# Binder notes: a two-helix minibinder on a haloarchaeal ADP-ribose pyrophosphatase

The target is an ADP-ribose pyrophosphatase from an unclassified member of the Halobacteriales, and the sequence used here may be only one domain of it. Enzymes of this kind split ADP-ribose into AMP and ribose 5-phosphate.

Target sequence: MSRGTEAVERRLIALRKSYEVPVERETYDLDERGHERALERREWGVVGTARVWVERDGAALLVREVGRPETWGVPGGLVEPDESVVEAGRREVREETGVDCEPFDVAYAHRAVLSPPGDDPDIEELAVAFLGRYRDGDVRPEPGEIRDVAWFRSLPASVRPPADRLGATRL

The site is strongly charged. One target helix supplies Arg33, Glu36, Arg37, Glu40, Arg41, Glu43 and Trp44, and a second supplies Arg91, Glu92 and Glu95. Around them lie Leu78 on a strand and Val46, Glu80, Pro81, Asp82 and Glu145 in loops. Acidic side chains outnumber basic ones, and Trp44 offers a broad aromatic surface in their midst.

The binder is a minibinder of 68 residues.

Starting binder: MEGYSPSTRKRLMKAFKKKQRIDKASEVGPTPESAKFLSLFKKLNKLALKGKHTEELEKVLEEVLNFN

The predicted pose of the binder on its target:
Amino acid sequence: MSRGTEAVERRLIALRKSYEVPVERETYDLDERGHERALERREWGVVGTARVWVERDGAALLVREVGRPETWGVPGGLVEPDESVVEAGRREVREETGVDCEPFDVAYAHRAVLSPPGDDPDIEELAVAFLGRYRDGDVRPEPGEIRDVAWFRSLPASVRPPADRLGATRL
Amino acid sequence: MEGYSPSTRKRLMKAFKKKQRIDKASEVGPTPESAKFLSLFKKLNKLALKGKHTEELEKVLEEVLNFN
């Protein structure tokens, strides 16, 4: 029996009040380190992520993280216990890039089933990708976290999910 | 996290996010600094699970948040 199913369902119900939510599901095998980190996230009440594909005048906002400088990605991060998924998306974009955005749609909601080694139960988490539009703010990479922030009319050479997928349909 | 005020939960979450960042950096190669941080975070985690905002928790939380 999977842990976290009820929390995922509650978040999906909440999203559906404002958005059509295309849901997909995939299982991922965890090693011991991945399992420890997933259990830690559960202890801290963090059971998912939110990312926002922010558009402005035909371009999308991407970031390069200090810790992963070789690829561009969609801004976003962990959903905190006291906030909604959409609130997390807006907050993370503001924190990482300086930009205020308006999420207007859900591109997909990904139910991740994390399967640890041995007999321990699977753990469910939810990763949500929003489509959003630029509203305000000047680009300012988050010190210590974000190496670079830029607007792209076409995908740069090296991206990581979900930028590849979203760029394929949006750009 | 139910046992803490909203502001304390925010601070605890900032500490946890800092831990996530250190975990990413440690995959490339551990340093004496990252090892010190992870040891300090382990202490914070143990205290935070008790659900009480003690002086000991506050001291360790500040050390984590201010770690360079």

Helix 1 of the binder makes most of the contacts. Its Phe16 sits against target Glu40, Arg41, Trp44, Val46 and Leu78, while its Arg9, Lys10, Lys17, Lys19 and Arg21 pair with target acids. Binder Asp23 and Glu27 answer target Arg37. Helix 2 adds Phe41, Asn45 and Ala48 against target Trp44, and Leu49 against target Glu43.

All the structures and binding effects described here are computed; none has been measured. Each mutant is compared with the template, meaning the best design so far.

1. The first mutant carries the mutation Asn45Glu, in helix 2 of the binder. It is predicted to bind more tightly than the starting design and becomes the template. Asn45 hydrogen-bonds to target Trp44 and lies against it. Glu45 keeps both contacts and also reaches target Glu40, although the two acids carry like charges. The longer side chain's extra contact may outweigh that repulsion. Elsewhere, binder Arg21 loses a salt bridge with target Glu142.

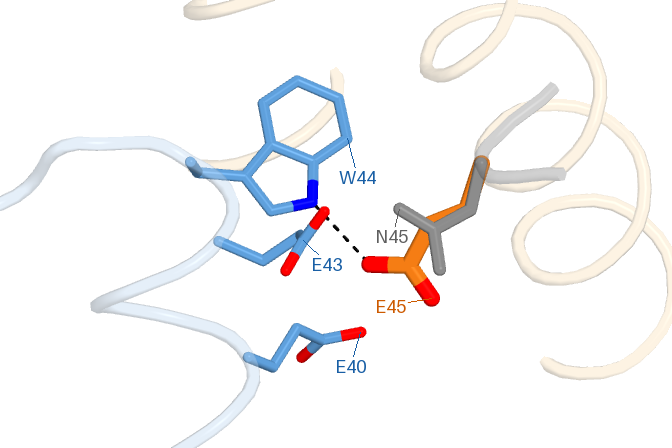
Asn45Glu with target Glu40, Glu43 and Trp44; the old side chain is gray, the new one orange and the target's residues blue. These views use one predicted model apiece and draw its polar contacts as dashes; the description keeps to bonds found in a majority of the models.

2. Glu45Gln changes the same binder position again, and this mutant is predicted to bind more weakly, so Glu45 stays. Gln45 is close to Glu45 in size but uncharged. It keeps the hydrogen bond and the packing with target Trp44, yet no longer lies against target Glu40. That lost contact may contribute, but the contacts don't explain why removing a like-charge pair fails to help.

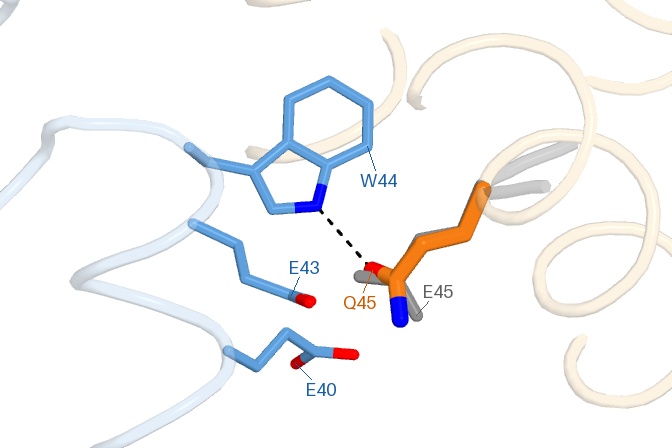
Glu45Gln with target Glu40, Glu43 and Trp44.

3. Phe16Lys, in the middle of helix 1, is predicted to bind more weakly, and the template keeps Phe16. The phenylalanine touches target Glu40, Arg41, Trp44, Val46 and Leu78. Lys16 gains a salt bridge with target Glu40 and still lies along Arg41 and Trp44, but it gives up Val46 and Leu78. The likely cost is the loss of greasy contact, which one new charge pair doesn't repay.

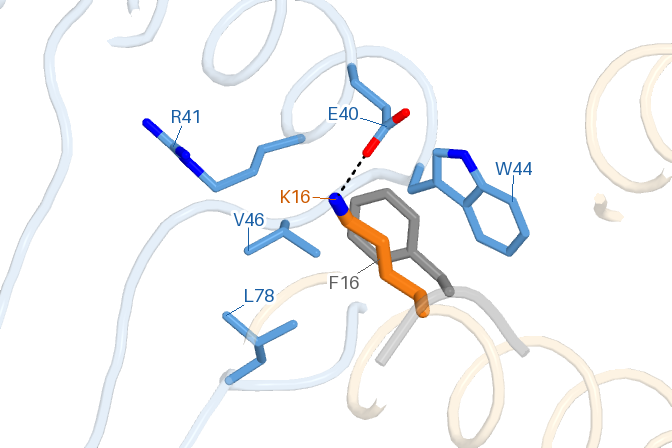
Phe16Lys with target Glu40, Arg41, Trp44, Val46 and Leu78.

4. Ser26Ala falls near the end of helix 1, at the edge of the interface. The mutant is predicted to bind more tightly, and Ala26 joins Glu45 in the template. Ser26 only grazes target Arg33, and Ala26 has no lasting contact with the target at all, so the contacts don't explain the gain. Alanine generally favors helices more than serine does, and a steadier binder helix is one possible reason.

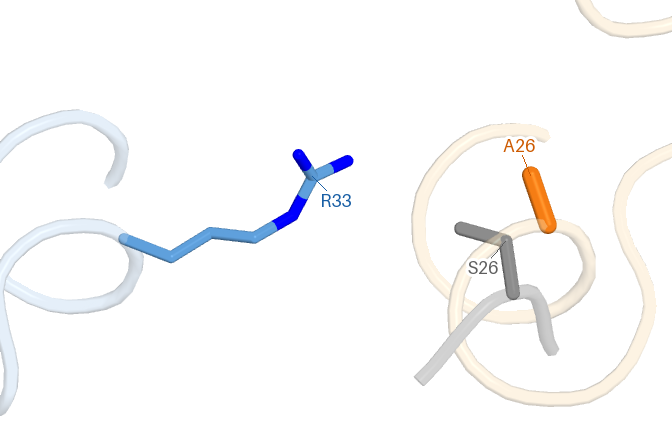
Ser26Ala with target Arg33.

5. Lys17Pro, in helix 1, is predicted to bind far more weakly, and the template is unchanged. Lys17 forms salt bridges with target Glu80 and Glu92 and lies against Glu80, despite having the like-charged Arg91 nearby. With Pro17 the model can't place the binder reliably, so no new contacts can be described. Proline tends to break helices, which probably disturbs much more than this one side chain.

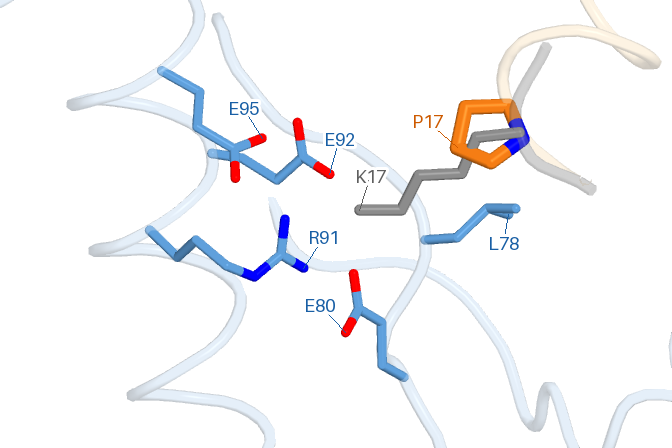
Lys17Pro, laid onto the template's pose, with target Leu78, Glu80, Arg91, Glu92 and Glu95.

6. Arg21Glu reverses the charge of a side chain further along helix 1. This mutant is predicted to bind far more weakly, so Arg21 remains. Arg21 lies against target Glu145 and forms a salt bridge with it. Glu21 loses both contacts and ends up near target Glu65, another acid. Repulsion in place of attraction is the probable reason, and a new salt bridge between binder Glu27 and target Arg33 doesn't make up for it.

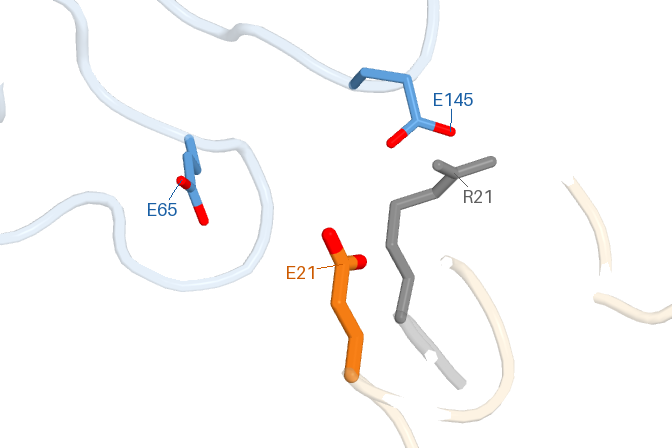
Arg21Glu with target Glu65 and Glu145.

7. Leu49Tyr, in helix 2, is predicted to bind far more weakly and isn't carried forward. Leu49 rests against target Glu43, whereas Tyr49 makes only slight contact with the same residue. Tyrosine is bulkier than leucine and has a polar hydroxyl, and it may settle poorly here. The loss of one modest contact seems too small to account for so large a drop.

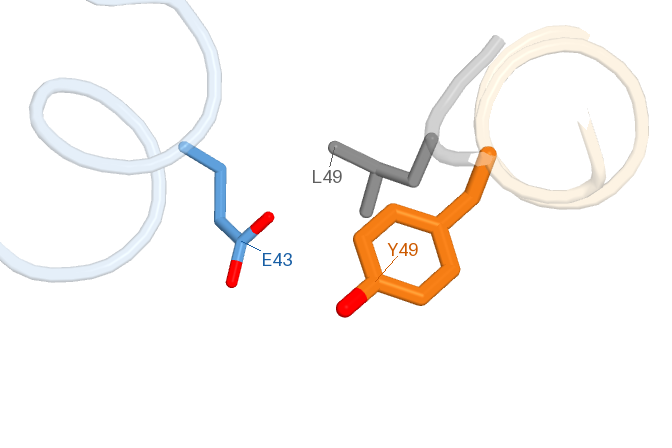
Leu49Tyr with target Glu43.

8. Phe16Ile swaps the central aromatic residue of helix 1 for a smaller aliphatic one. The mutant is predicted to bind far more weakly, and Phe16 stays. Of the five target residues that Phe16 touches, Ile16 keeps only Trp44. Nearby, binder Lys17 trades its salt bridge with target Glu80 for ones with Glu96 and Glu142. Ile16 is still greasy, so the likely shortfall is in reach and size.

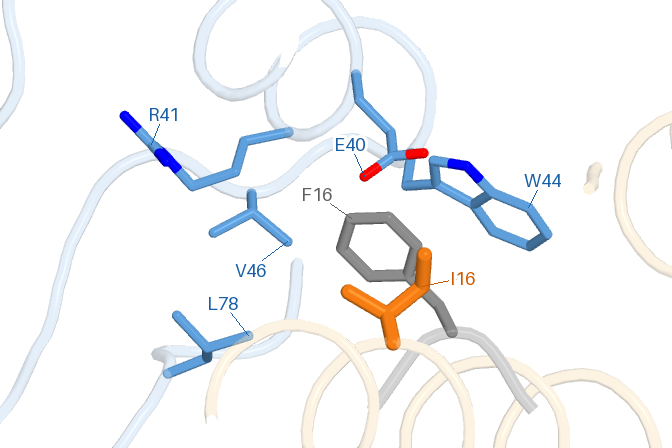
Phe16Ile with target Glu40, Arg41, Trp44, Val46 and Leu78.

9. Lys17Tyr puts an aromatic ring where the template has a positive charge. It is predicted to bind far more weakly, and the template stands. Tyr17 packs against target Leu78 but can't replace the salt bridges that Lys17 makes with target Glu80 and Glu92. Binder Met13 also loses its contact with target Val46. Among so many acids, the missing positive charge is the probable cause.

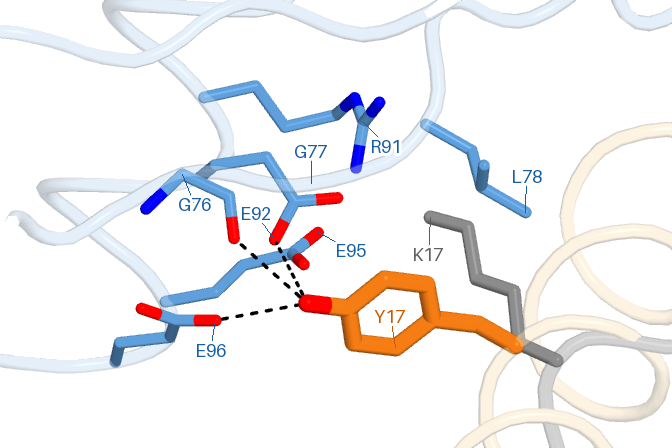
Lys17Tyr with target Gly76, Gly77, Leu78, Arg91, Glu92, Glu95 and Glu96.

10. Phe16Val tries a still smaller aliphatic side chain at the center of helix 1. Again the mutant is predicted to bind far more weakly, and Phe16 is retained. Val16 touches target Trp44 alone, losing Glu40, Arg41, Val46 and Leu78. Binder Asp23 also gives up its salt bridge with target Arg33. As with isoleucine, the side chain is probably too small to cover this patch.

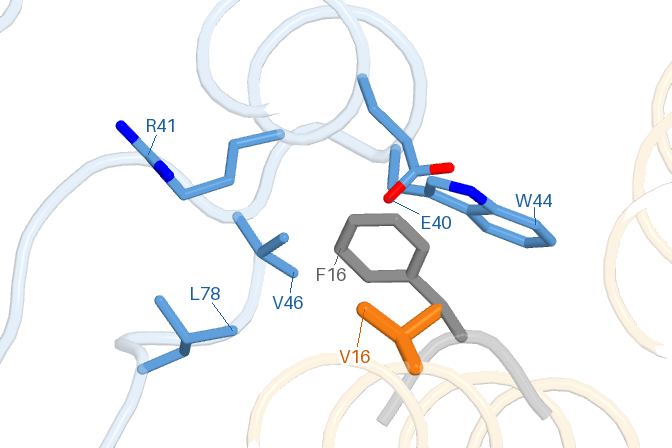
Phe16Val with target Glu40, Arg41, Trp44, Val46 and Leu78.

11. Arg21Tyr, in helix 1, is predicted to bind far more weakly, and the template keeps its arginine. Tyr21 leaves target Glu145 and packs against target Gly67 instead, while binder Lys19 no longer lies against target Glu40. A neutral ring can't form the salt bridge that Arg21 makes with Glu145, and contact with a glycine is probably a poor exchange.

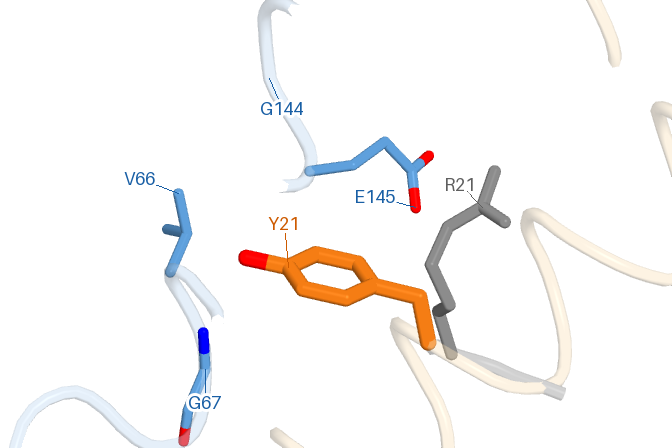
Arg21Tyr with target Val66, Gly67, Gly144 and Glu145.

12. Arg9Tyr, near the start of helix 1, is predicted to bind more weakly, so the template doesn't change. Arg9 forms a salt bridge with target Asp82. Tyr9 packs against the neighboring Pro81 instead, and binder Met13 loses its own contacts with target Pro81 and Val46. The lost charge pairing probably matters, though the disturbance around Met13 may matter as well.

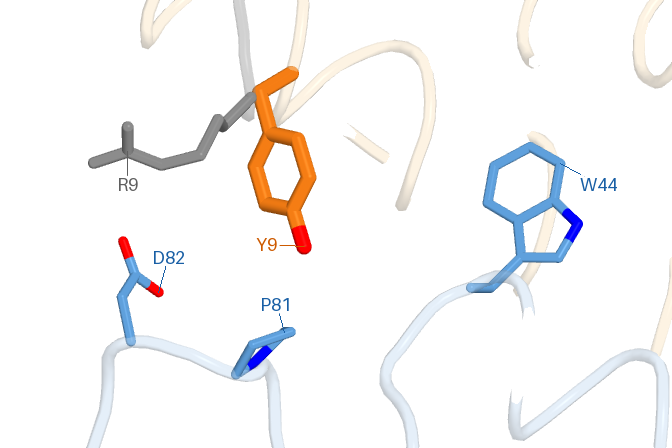
Arg9Tyr with target Trp44, Pro81 and Asp82.

13. Lys42Arg, in helix 2, leaves predicted binding about the same, and the template keeps Lys42. The lysine forms a salt bridge with target Glu36, while Arg42 has no steady contact with the target despite carrying the same charge. Since losing the salt bridge makes no clear difference, this pairing probably adds little to the predicted binding.

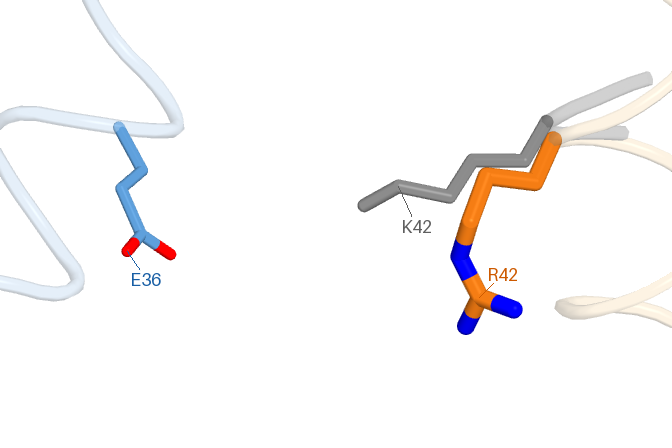
Lys42Arg with target Glu36.

14. Lys19Asn, in helix 1, is predicted to bind more weakly, and Lys19 stays in place. Lys19 lies along target Glu40 and forms a salt bridge with it, whereas the shorter, neutral Asn19 hardly reaches that residue. Binder Lys42 picks up a salt bridge with Glu40, but this doesn't restore the predicted binding. The loss of both charge and length at position 19 is the likely reason.

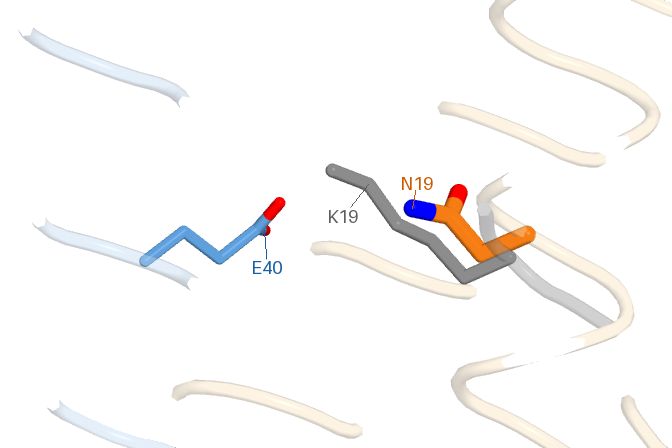
Lys19Asn with target Glu40.

15. Asp23Gly removes a whole side chain from helix 1. The mutant is predicted to bind more weakly and is set aside. Asp23 forms salt bridges with target Arg33 and Arg37, two of the few basic residues at the site, and Gly23 has no steady contact with the target. Glycine also tends to loosen helices, so the lost charge and a less stable helix can't be told apart here.

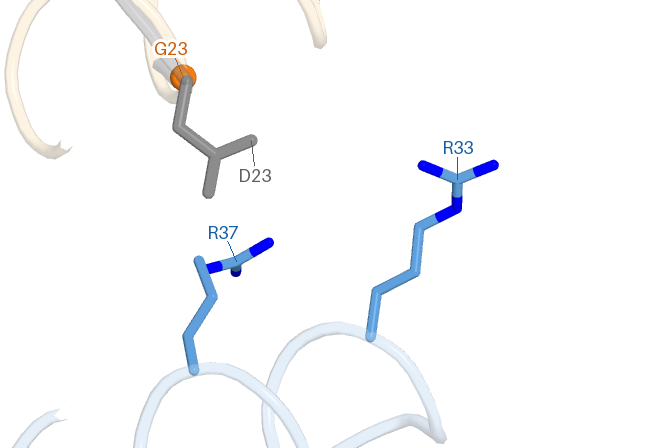
Asp23Gly with target Arg33 and Arg37.

16. Arg21Phe is predicted to bind more weakly, and arginine again keeps its place in helix 1. Unlike Tyr21, Phe21 stays against target Glu145, but without a positive charge it can't form the salt bridge. Packing alone therefore seems not to be enough next to this acid.

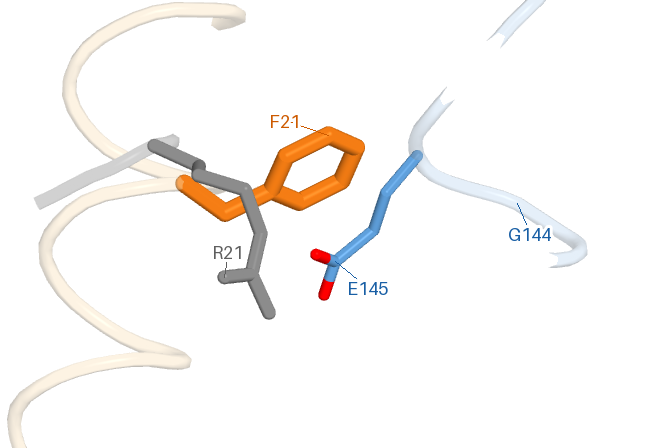
Arg21Phe with target Gly144 and Glu145.

17. Phe16Met places a long, flexible, greasy side chain at the center of helix 1. It is predicted to bind far more weakly, and the template still has Phe16. Met16 holds on to target Glu40 and Trp44 but loses Arg41, Val46 and Leu78. Length and greasiness thus don't replace the phenylalanine, and the missing piece may be its broad, rigid ring.

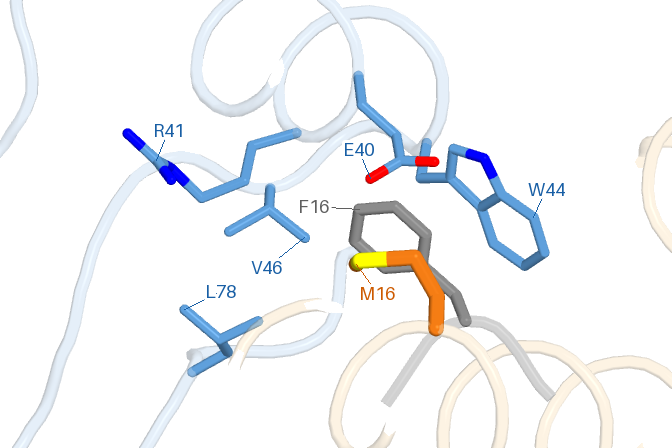
Phe16Met with target Glu40, Arg41, Trp44, Val46 and Leu78.

18. Leu49Phe, in helix 2, leaves predicted binding about the same, so Leu49 is kept. Phe49 retains the contact with target Glu43 and adds one with Trp44, yet brings no clear gain. An aromatic ring is evidently tolerated in the model. Tyr49 differs from Phe49 only by its hydroxyl, so that polar group may be what suits this spot badly.

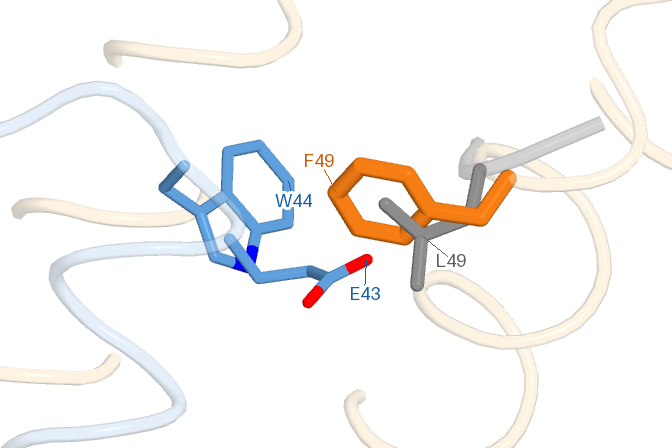
Leu49Phe with target Glu43 and Trp44.

19. Arg21Ile is predicted to bind more weakly, and the template remains as it was. Ile21 still packs against target Glu145 but, being neutral, loses the salt bridge. The pattern matches Phe21: contact with the acid survives, while the charge pairing that probably matters does not.

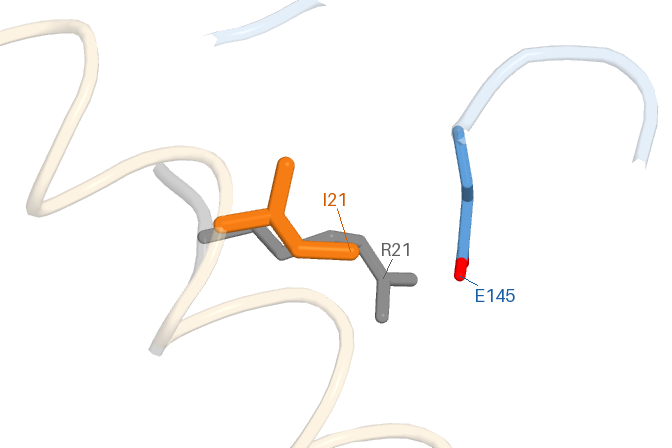
Arg21Ile with target Glu145.

The best design overall is the starting binder with two mutations, Asn45Glu and Ser26Ala. It is predicted to bind far more tightly than the starting design, and its interface is modelled with confidence.

Final binder: MEGYSPSTRKRLMKAFKKKQRIDKAAEVGPTPESAKFLSLFKKLEKLALKGKHTEELEKVLEEVLNFN

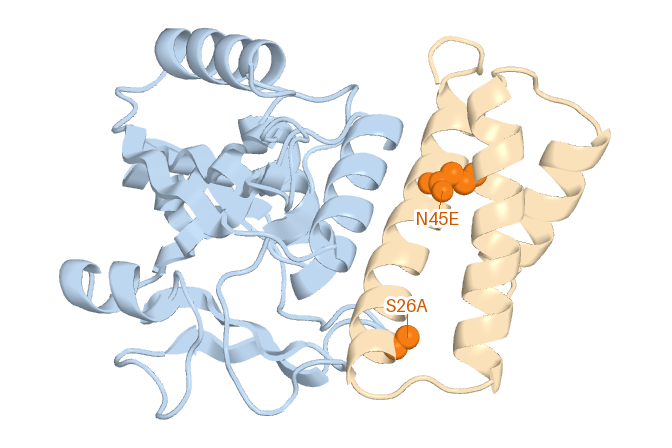
The whole final complex, with the target pale blue, the binder pale orange and the side chains that differ from the start shown as orange spheres.

What this target wants from a binder, as far as the predictions go, is a greasy aromatic center framed by well-placed charges. Position 16 of the binder favors phenylalanine, which spans target Trp44, Val46 and Leu78 along with the chain lengths of Glu40 and Arg41. Lysine, isoleucine, valine and methionine each cover less of that patch, and all are predicted to be worse.

Around this center, the predictions favor positive side chains facing the target's acids: arginine at 9 for Asp82, lysine at 17 for Glu80 and Glu92, lysine at 19 for Glu40, and arginine at 21 for Glu145. Neutral replacements at these positions all weaken predicted binding, and so does the acid tried at 21. Position 23 favors aspartate, which faces target Arg33 and Arg37, although glycine is the only alternative tried. Not every salt bridge counts equally, since the one from Lys42 to target Glu36 can go without clear loss.

On helix 2, glutamate at 45 does better than asparagine or glutamine beside target Trp44 and Glu40, even though it sits near other acids, so simple charge matching doesn't predict everything. Position 49 accepts leucine or phenylalanine but not tyrosine. At 26, alanine improves on serine without touching the target, perhaps by supporting the helix.

The predictions advise against shrinking or charging the residue at 16, removing positive charge at 9, 17, 19 or 21, and putting proline into helix 1 at 17. Glycine at 23 also looks unwise, whether the cause is the lost charge or a looser helix.